# Nanobody replacements against a DUF35 domain-containing protein

The target was a DUF35 domain-containing protein from the Terrabacteria group.

Target sequence: MPLEPTLRVEDLRAWRGTMPVVSRYTVGPAGERFLRALKDEARLLGTRCGRCGVTYLPGRLFCERCFDELTEWIEVGPAGTVEAVTTLHLGPDGSRLKQPVLLALIRLDGADTVLVHRLGGIGAGDAQIGLRVKPVYAKAEQRTGSILDIVHFTPA

Starting nanobody, with both chains numbered sequentially: QVQLVESGGGLVQAGGSLRLSCAASRSMADFLHVGWYRQAPGKQRELVADIFLFVMINYADSVKGRFTIARDNAKNTAYLQMNSLKPEDTAVYYCNAADWEDLDDRLWGQGTQVTVSS

Structure prediction before any mutation:
């Protein structure tokens, strides 16, 4: 089951114990351009719908509201705000994780959608809705073109 | 020492299927991120599919709907099921995994060749 970009804290807490076997994050057809900019330049690119005023991150080729083709790519973030957070203790097969994961929905400045990632450099007791965060990038030579080119988000 | 071993490549006709396996020398549950990459001759290595935070899956646009990534922690193995193969999918396929604390360390397999004939 895919993750929704607007997950709430309560939705994330429902995953604390047992998670669905498969979940997907949806990047849309433009995901390759987003990941390339992240890999090559440590830049976070979205697409903006001028008609609806919505900025999608990662970028999308078509607006979900009016269905216009989106050609305007804009840089968002790099800072953002935590909109939901939970602590995962178990993997989807019920096994205990090597260490807990702080899973967060992060809205980057200038974006109208959220990115799912983990928090680092902070304890679970301090991770809350409204927390300001920034990305920690992998070193340029270690980036592979995946979402893990952001190692985690950390308090700003 | 952690090792990743890819298998399951080979020669297949267009429209066919293959399943690639990536066996790890230790628990697959130790890896926050598992991904399949491919490199065609003369091209850069590119992400094909990955699993992030155990449940979040991404696919390259060129393979969406045709390829499926999965992990089986009990068998310490990740899989890439490749259906409706095209000649453009011809490449060496690499498995990559990242530990919780060693995200900058590269854990790559040796690669497995996939050749799709027209």

None of these binders was made or tested, and all structures and binding effects are predictions.

## The CDR loops around target Lys98, His117 and Val151

The first mutant combined Asp30→Tyr in CDR1 with Leu53→Pro in CDR2, and predicted binding was much weaker than for the starting design. Asp30 had only grazed target Lys98, while Leu53 had rested against target Leu103 and His117. The mutant could not be placed reliably, so its contacts were unknown. Proline restricts the backbone and may have distorted CDR2.

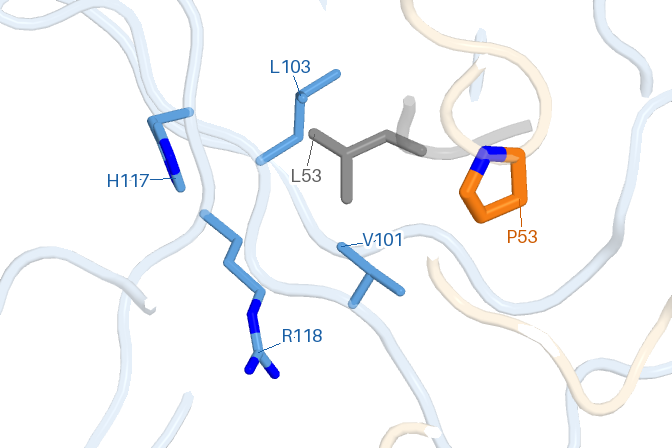
Leu53→Pro near target Leu103 and His117, with the mutant laid onto the earlier pose; the old side chain is gray, the new one orange and target residues blue. Throughout, dashed lines are the polar contacts of just the one model drawn; some don't hold up in repeat predictions, and the text doesn't count them.

My reading of Leu53→Ile with Leu103→Tyr in CDR3 was a large predicted loss of binding. The binder's Leu103 had lain against target Arg118 and Val151, and no trustworthy arrangement emerged for the mutant. Isoleucine branches closer to the backbone than leucine, and tyrosine is bulkier, so either could have fitted poorly.

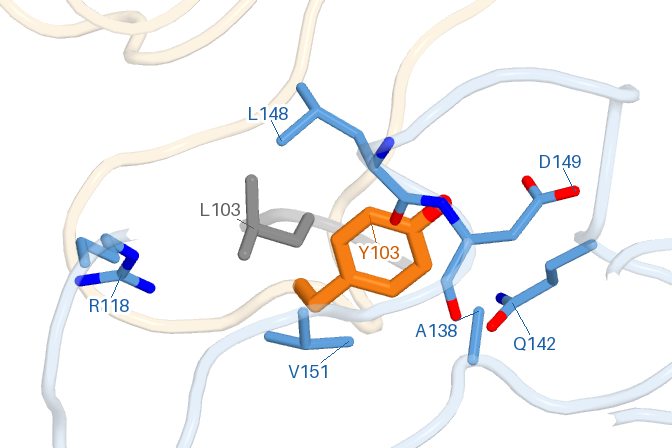
Leu103→Tyr near target Arg118, Leu148 and Val151.

For Tyr59→Gln in CDR2 with Asp104→His in CDR3, predicted affinity fell far below the starting design's. Tyr59 had just brushed target Arg24, and Asp104 had done the same at target Ala138, Lys139 and Gln142. The mutant's position on the target was uncertain, and such faint contacts did not explain the size of the loss.

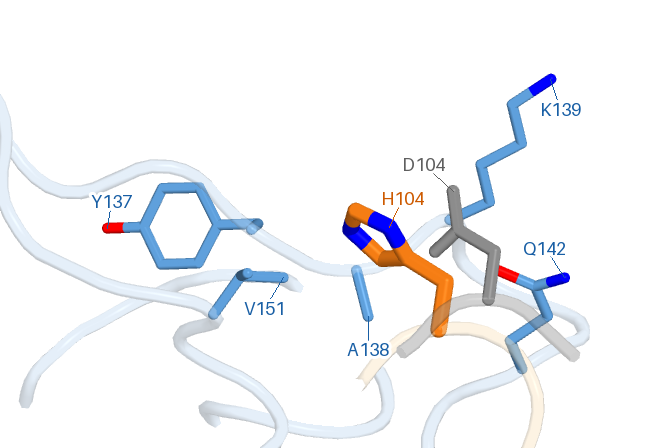
Asp104→His near target Ala138, Lys139 and Gln142.

With His33→Tyr in CDR1 and Phe54→Leu in CDR2, binding was expected to be better. His33 had touched target Leu148, and the longer tyrosine reached target Ser146 as well. Leu54 kept phenylalanine's contact with target Pro92 but traded target Leu97 for Gly91. The binder's Arg106 also gained a hydrogen bond to target Thr144. Wider coverage of that loop plausibly helped, though neither replacement was tried alone. This mutant became the current lead.

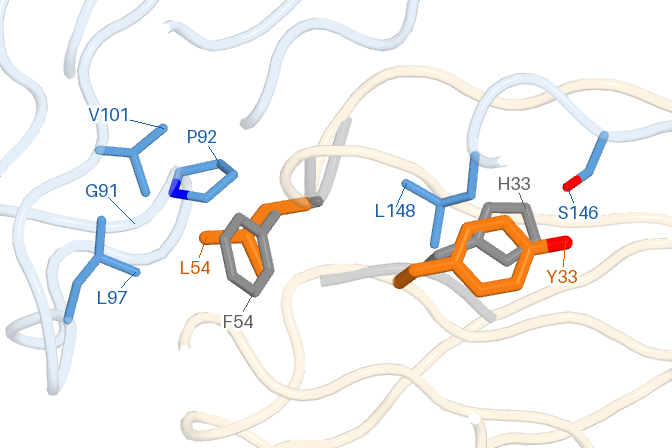
His33→Tyr and Phe54→Leu with target Gly91, Pro92, Ser146 and Leu148.

## Contacts around target Ser23 and Arg118

The prediction for Ile57→Gly with Asn58→Thr, both in CDR2, was much weaker binding than the current lead. Ile57 had formed a backbone hydrogen bond with target Ser23, whereas glycine only skimmed Ser23 and Tyr25. Thr58 leaned on target Val27 in place of asparagine's hydrogen bond to target Thr26. A potentially repulsive approach between binder Asp61 and target Glu32 also disappeared, but I suspect the lost hydrogen bonds and a more flexible backbone mattered more.

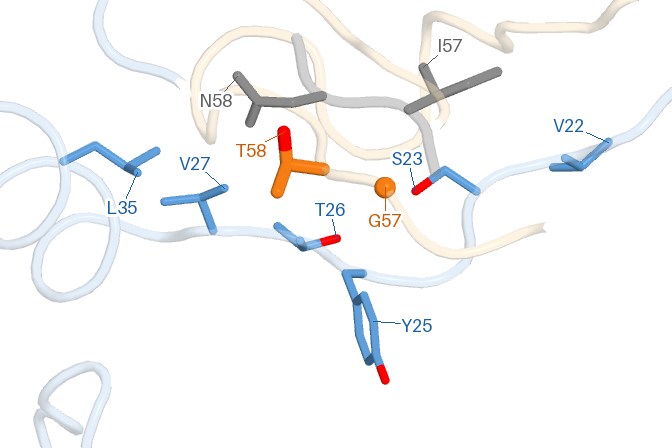
Ile57→Gly and Asn58→Thr beside target Ser23, Tyr25, Thr26 and Val27.

Going by the model, Arg26→Tyr with Leu32→Ile, both in CDR1, weakened binding. Tyr26 removed a positive charge near target Lys98 but found no lasting contact of its own. Ile32 hardly reached target Arg118, where leucine had been seated, and binder Asp30 stopped resting against Lys98. The looser fit may have outweighed any relief from repulsion.

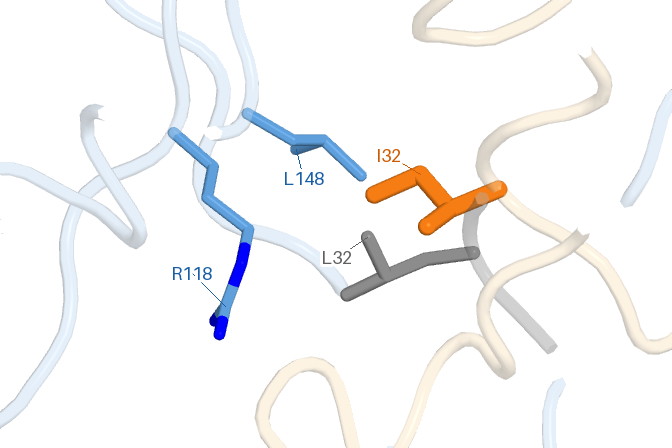
Leu32→Ile beside target Arg118 and Leu148.

Computed affinity with Leu32→Asp and Glu101→Tyr in CDR3 was greatly diminished. Leu32 had lain against target Arg118 and Glu101 against target Gln99, but the mutant gave no dependable complex. Aspartate beside arginine can look attractive on paper. However, an arginine also offers nonpolar surface along its stem, which a short, charged side chain would cover poorly.

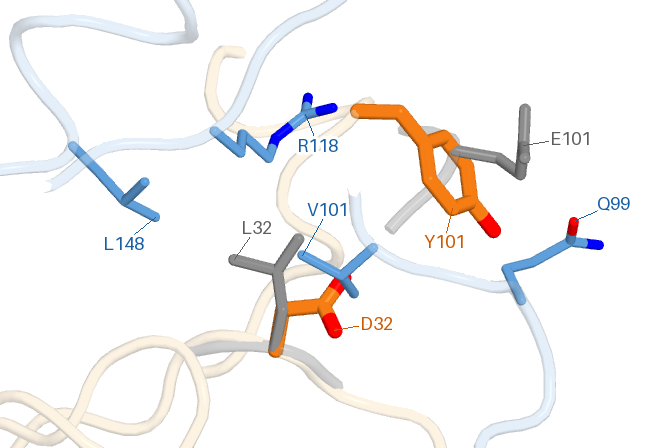
Leu32→Asp and Glu101→Tyr near target Gln99 and Arg118, with the mutant laid onto the earlier pose.

Pairing Leu32→Ile with Arg106→His in CDR3 was likely to give poorer binding, according to the prediction. Isoleucine again made only glancing contact with target Arg118, and this time with target Val101 too. His106 stayed against target Leu148 but lacked arginine's hydrogen bond to target Thr144, perhaps because it was too short to reach both.

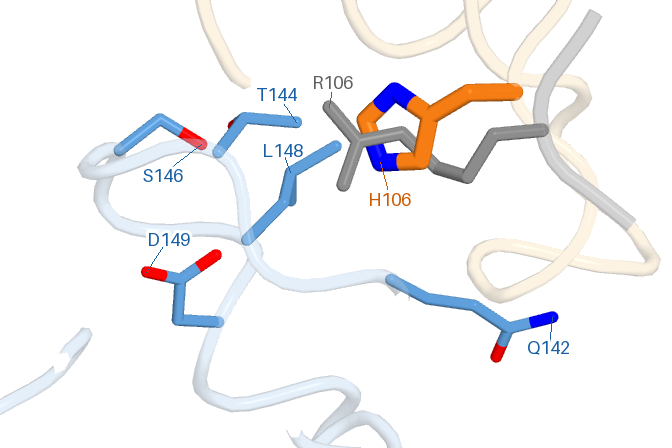
Arg106→His near target Thr144 and Leu148.

## The target's Pro92 loop and the surface around Leu148

Asp50→His with Leu54→Thr, both in CDR2, came out as a far weaker predicted binder. Asp50 had been at the fringe of target Ser146, and Leu54 had covered target Gly91 and Pro92. The model did not settle on a credible placement. Threonine is smaller and more polar than either leucine or phenylalanine, so it may have suited that nonpolar spot badly.

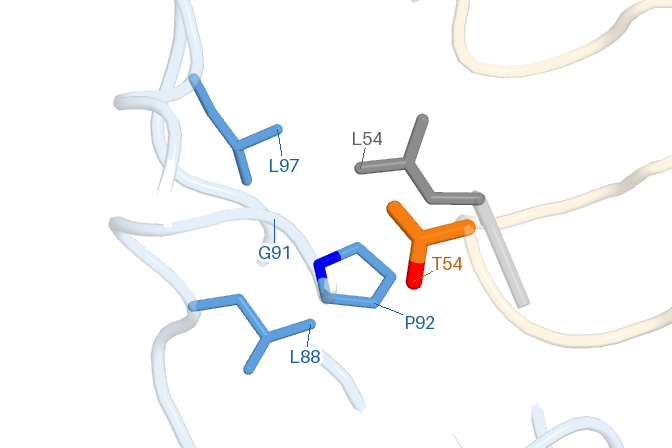
Leu54→Thr near target Gly91 and Pro92, with the mutant laid onto the earlier pose.

I read the prediction for Leu32→Trp with Leu103→Met as weaker binding. Trp32 added target Leu148 to its Arg118 contact, while Met103 kept Arg118 but let go of target Leu148 and Val151. Binder Tyr37 gained a hydrogen bond to target Ser146, and binder Leu53 and Glu101 met target Val116 and Lys98, respectively. Binder Asn58 lost its hydrogen bond to target Thr26. These mixed changes offered no clear explanation.

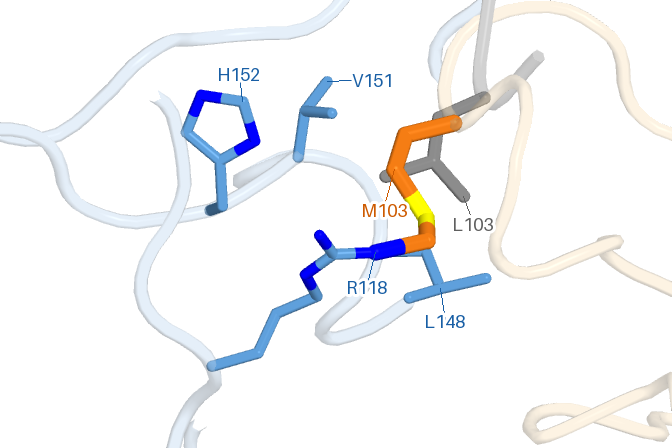
Leu103→Met near target Arg118, Leu148 and Val151.

With Asp30→Ser and Asp104→Glu, predicted affinity improved over the current lead. Ser30 gave up aspartate's salt bridge to target Lys98 and made no persistent contact. Glu104, one carbon longer than aspartate, settled against target Val151, which had previously been only grazed. Binder Leu53 met target Val116, binder Glu101 met Lys98, and binder Arg26 no longer sat near that lysine's like charge. Together these changes may have repaid the lost salt bridge. Both replacements were carried forward.

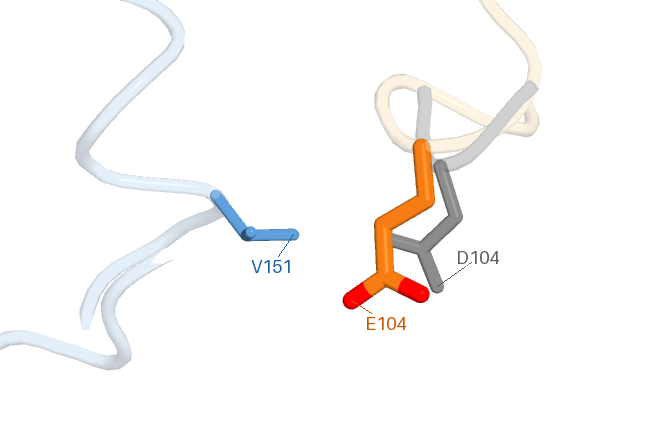
Asp104→Glu beside target Val151, with the old binder laid onto the new pose.

If Asn58→Val and Glu104→Ser were added, binding was expected to be poorer. Asn58, by then only brushing target Leu35, gave way to a valine resting on target Val27. Ser104 lost glutamate's contact with target Val151 and found no steady substitute. That fitted the idea that position 104 needed reach, although the valine could have contributed to the loss.

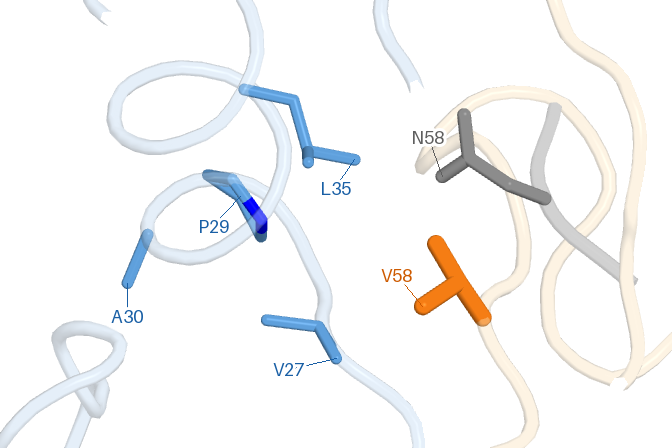
Asn58→Val near target Val27 and Leu35.

The modelled result for Leu32→Ile with Tyr33→Asn was much weaker binding. Here isoleucine actually sat more firmly on target Arg118 than the current lead's leucine did. Asn33 retained target Leu148 but not Ser146, which also lost contact with framework Leu47 while gaining a hydrogen bond from binder Arg106. I would suspect the missing aromatic ring, though every mutant containing Ile32 had fared worse.

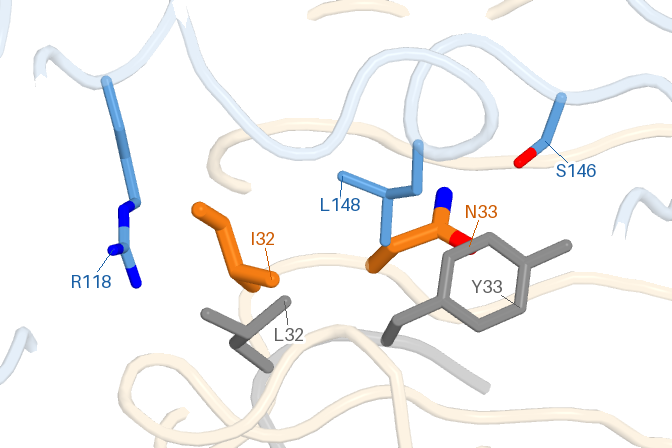
Leu32→Ile and Tyr33→Asn with target Arg118, Ser146 and Leu148.

## CDR3 and the adjoining CDR1 and CDR2 contacts

As I read the model, Trp100→Glu with Glu104→Phe, both in CDR3, weakened binding severely. Trp100 had spanned target Leu88, Pro92 and Leu97, with a backbone hydrogen bond to target Arg118. Glu100 touched target Leu97 and Lys98 and hydrogen-bonded to the lysine's backbone, while Phe104 stayed on target Val151.

The whole binder shifted. Its Tyr33 and Leu47 left target Ser146, which its Asp50 now hydrogen-bonded, its Phe52 moved from target His117 to Arg118, and its Leu53 met target Val101. Putting a charge in place of a large hydrophobic ring probably removed an anchor.

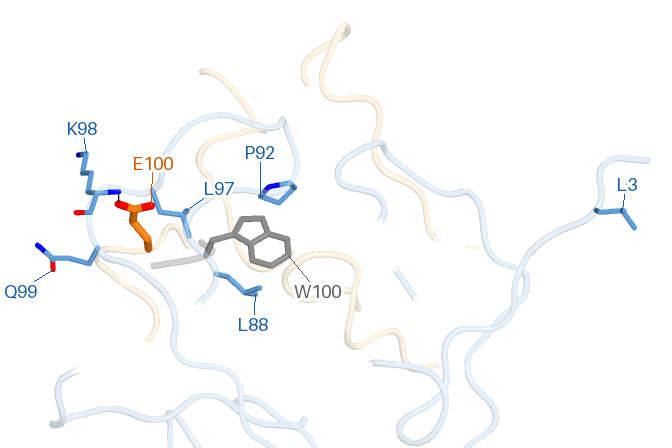
Trp100→Glu among target Leu88, Pro92, Leu97 and Lys98.

Predicted affinity for Tyr33→Thr with Ile57→Val dropped far below the current lead's. Tyr33 had covered target Ser146 and Leu148, whereas Ile57 no longer had a consistent target contact. The mutant's binding geometry was unresolved. As with asparagine, a small polar residue at position 33 may have left too much surface uncovered, though an effect of valine on CDR2 could not be excluded.

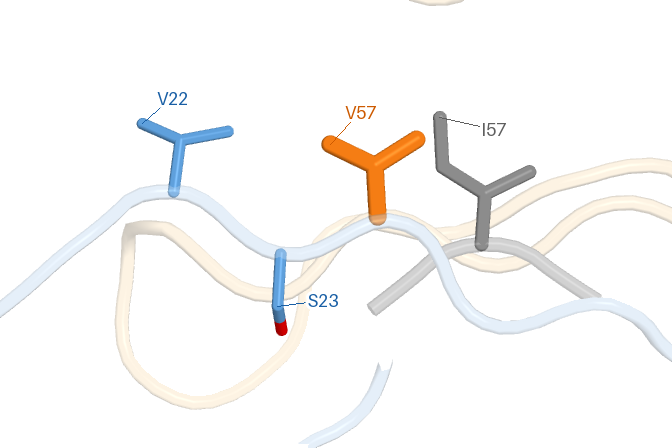
Ile57→Val near target Val22 and Ser23.

With Phe52→Pro in CDR2 and Glu101→Arg, binding was expected to be far poorer. Phe52 had nestled against target His117, Ile147 and Leu148, and Glu101 had lain along target Lys98 and hydrogen-bonded to its backbone. No convincing complex was obtained. Proline removed a broad ring and arginine reversed the charge beside a lysine, so either was a plausible cause.

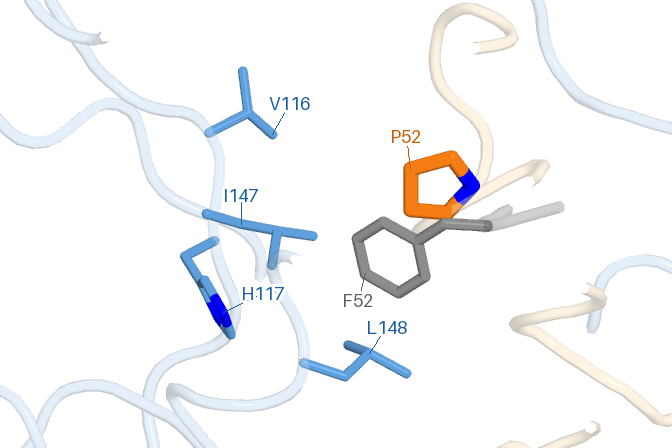
Phe52→Pro near target His117, Ile147 and Leu148.

For Ala29→Leu in CDR1 with Leu103→Pro, the prediction was stronger binding than the current lead. Leu29 kept alanine's contact with target Asp93 and extended to target Pro92. Pro103 stayed on target Arg118 but gave up target Leu148 and Val151, and binder Leu32 settled onto Arg118. Methionine had shed the same contacts in a weaker mutant, so shedding them was unlikely to be the benefit. Leucine's added nonpolar surface or a stiffer CDR3 may have helped. Both replacements were kept.

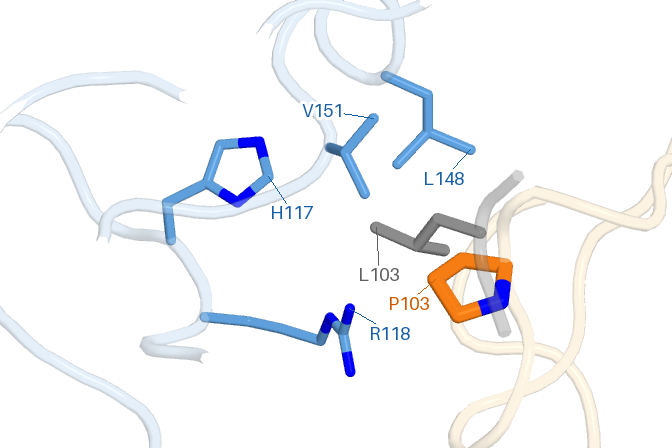
Leu103→Pro near target Arg118, Leu148 and Val151.

## What this target wants from a binder

That last mutant was the best overall, with a confidently modelled interface and far better predicted binding than the start. It carried Ala29→Leu, Asp30→Ser, His33→Tyr, Phe54→Leu, Leu103→Pro and Asp104→Glu.

Final sequence: QVQLVESGGGLVQAGGSLRLSCAASRSMLSFLYVGWYRQAPGKQRELVADIFLLVMINYADSVKGRFTIARDNAKNTAYLQMNSLKPEDTAVYYCNAADWEDPEDRLWGQGTQVTVSS

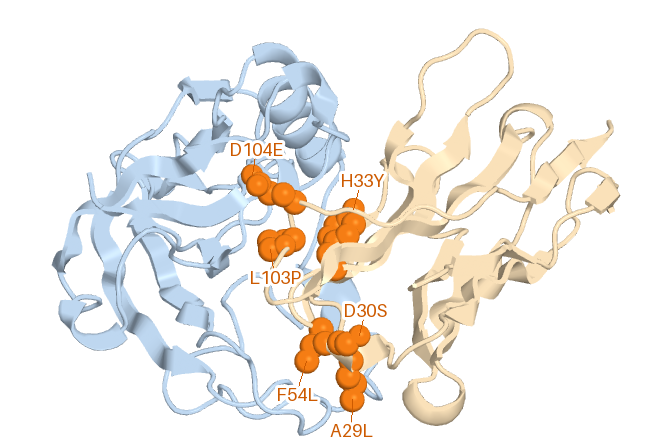
The final complex, with the target pale blue, the binder pale orange and side chains that differ from the start as orange spheres.

Replacements always came in pairs, so these preferences are inferences. The predictions favored nonpolar coverage of target Pro92 by binder Leu29, Leu54 and Trp100, with the tryptophan also reaching target Leu88, Val101 and Leu103. Around target Ser146 to Leu148, they favored aromatic rings at binder positions 33 and 52. Leucine at 32 and proline at 103 suited target Arg118, while binder Leu53 and Met56 covered target Val116.

Among polar residues, the predictions favored keeping binder Glu101 by target Lys98, Glu104 against target Val151, and Asn58 near target Val27. Arg106 and framework Tyr37 supplied hydrogen bonds to target Thr144.

The predictions argued against small polar residues at binder positions 33 and 54, a charge at 100, proline at 52 or 53, shortening Ile57, and the substitutes tried for Leu32 and Glu101. A salt bridge from position 30 appeared dispensable, and a new contact alone did not ensure better predicted binding.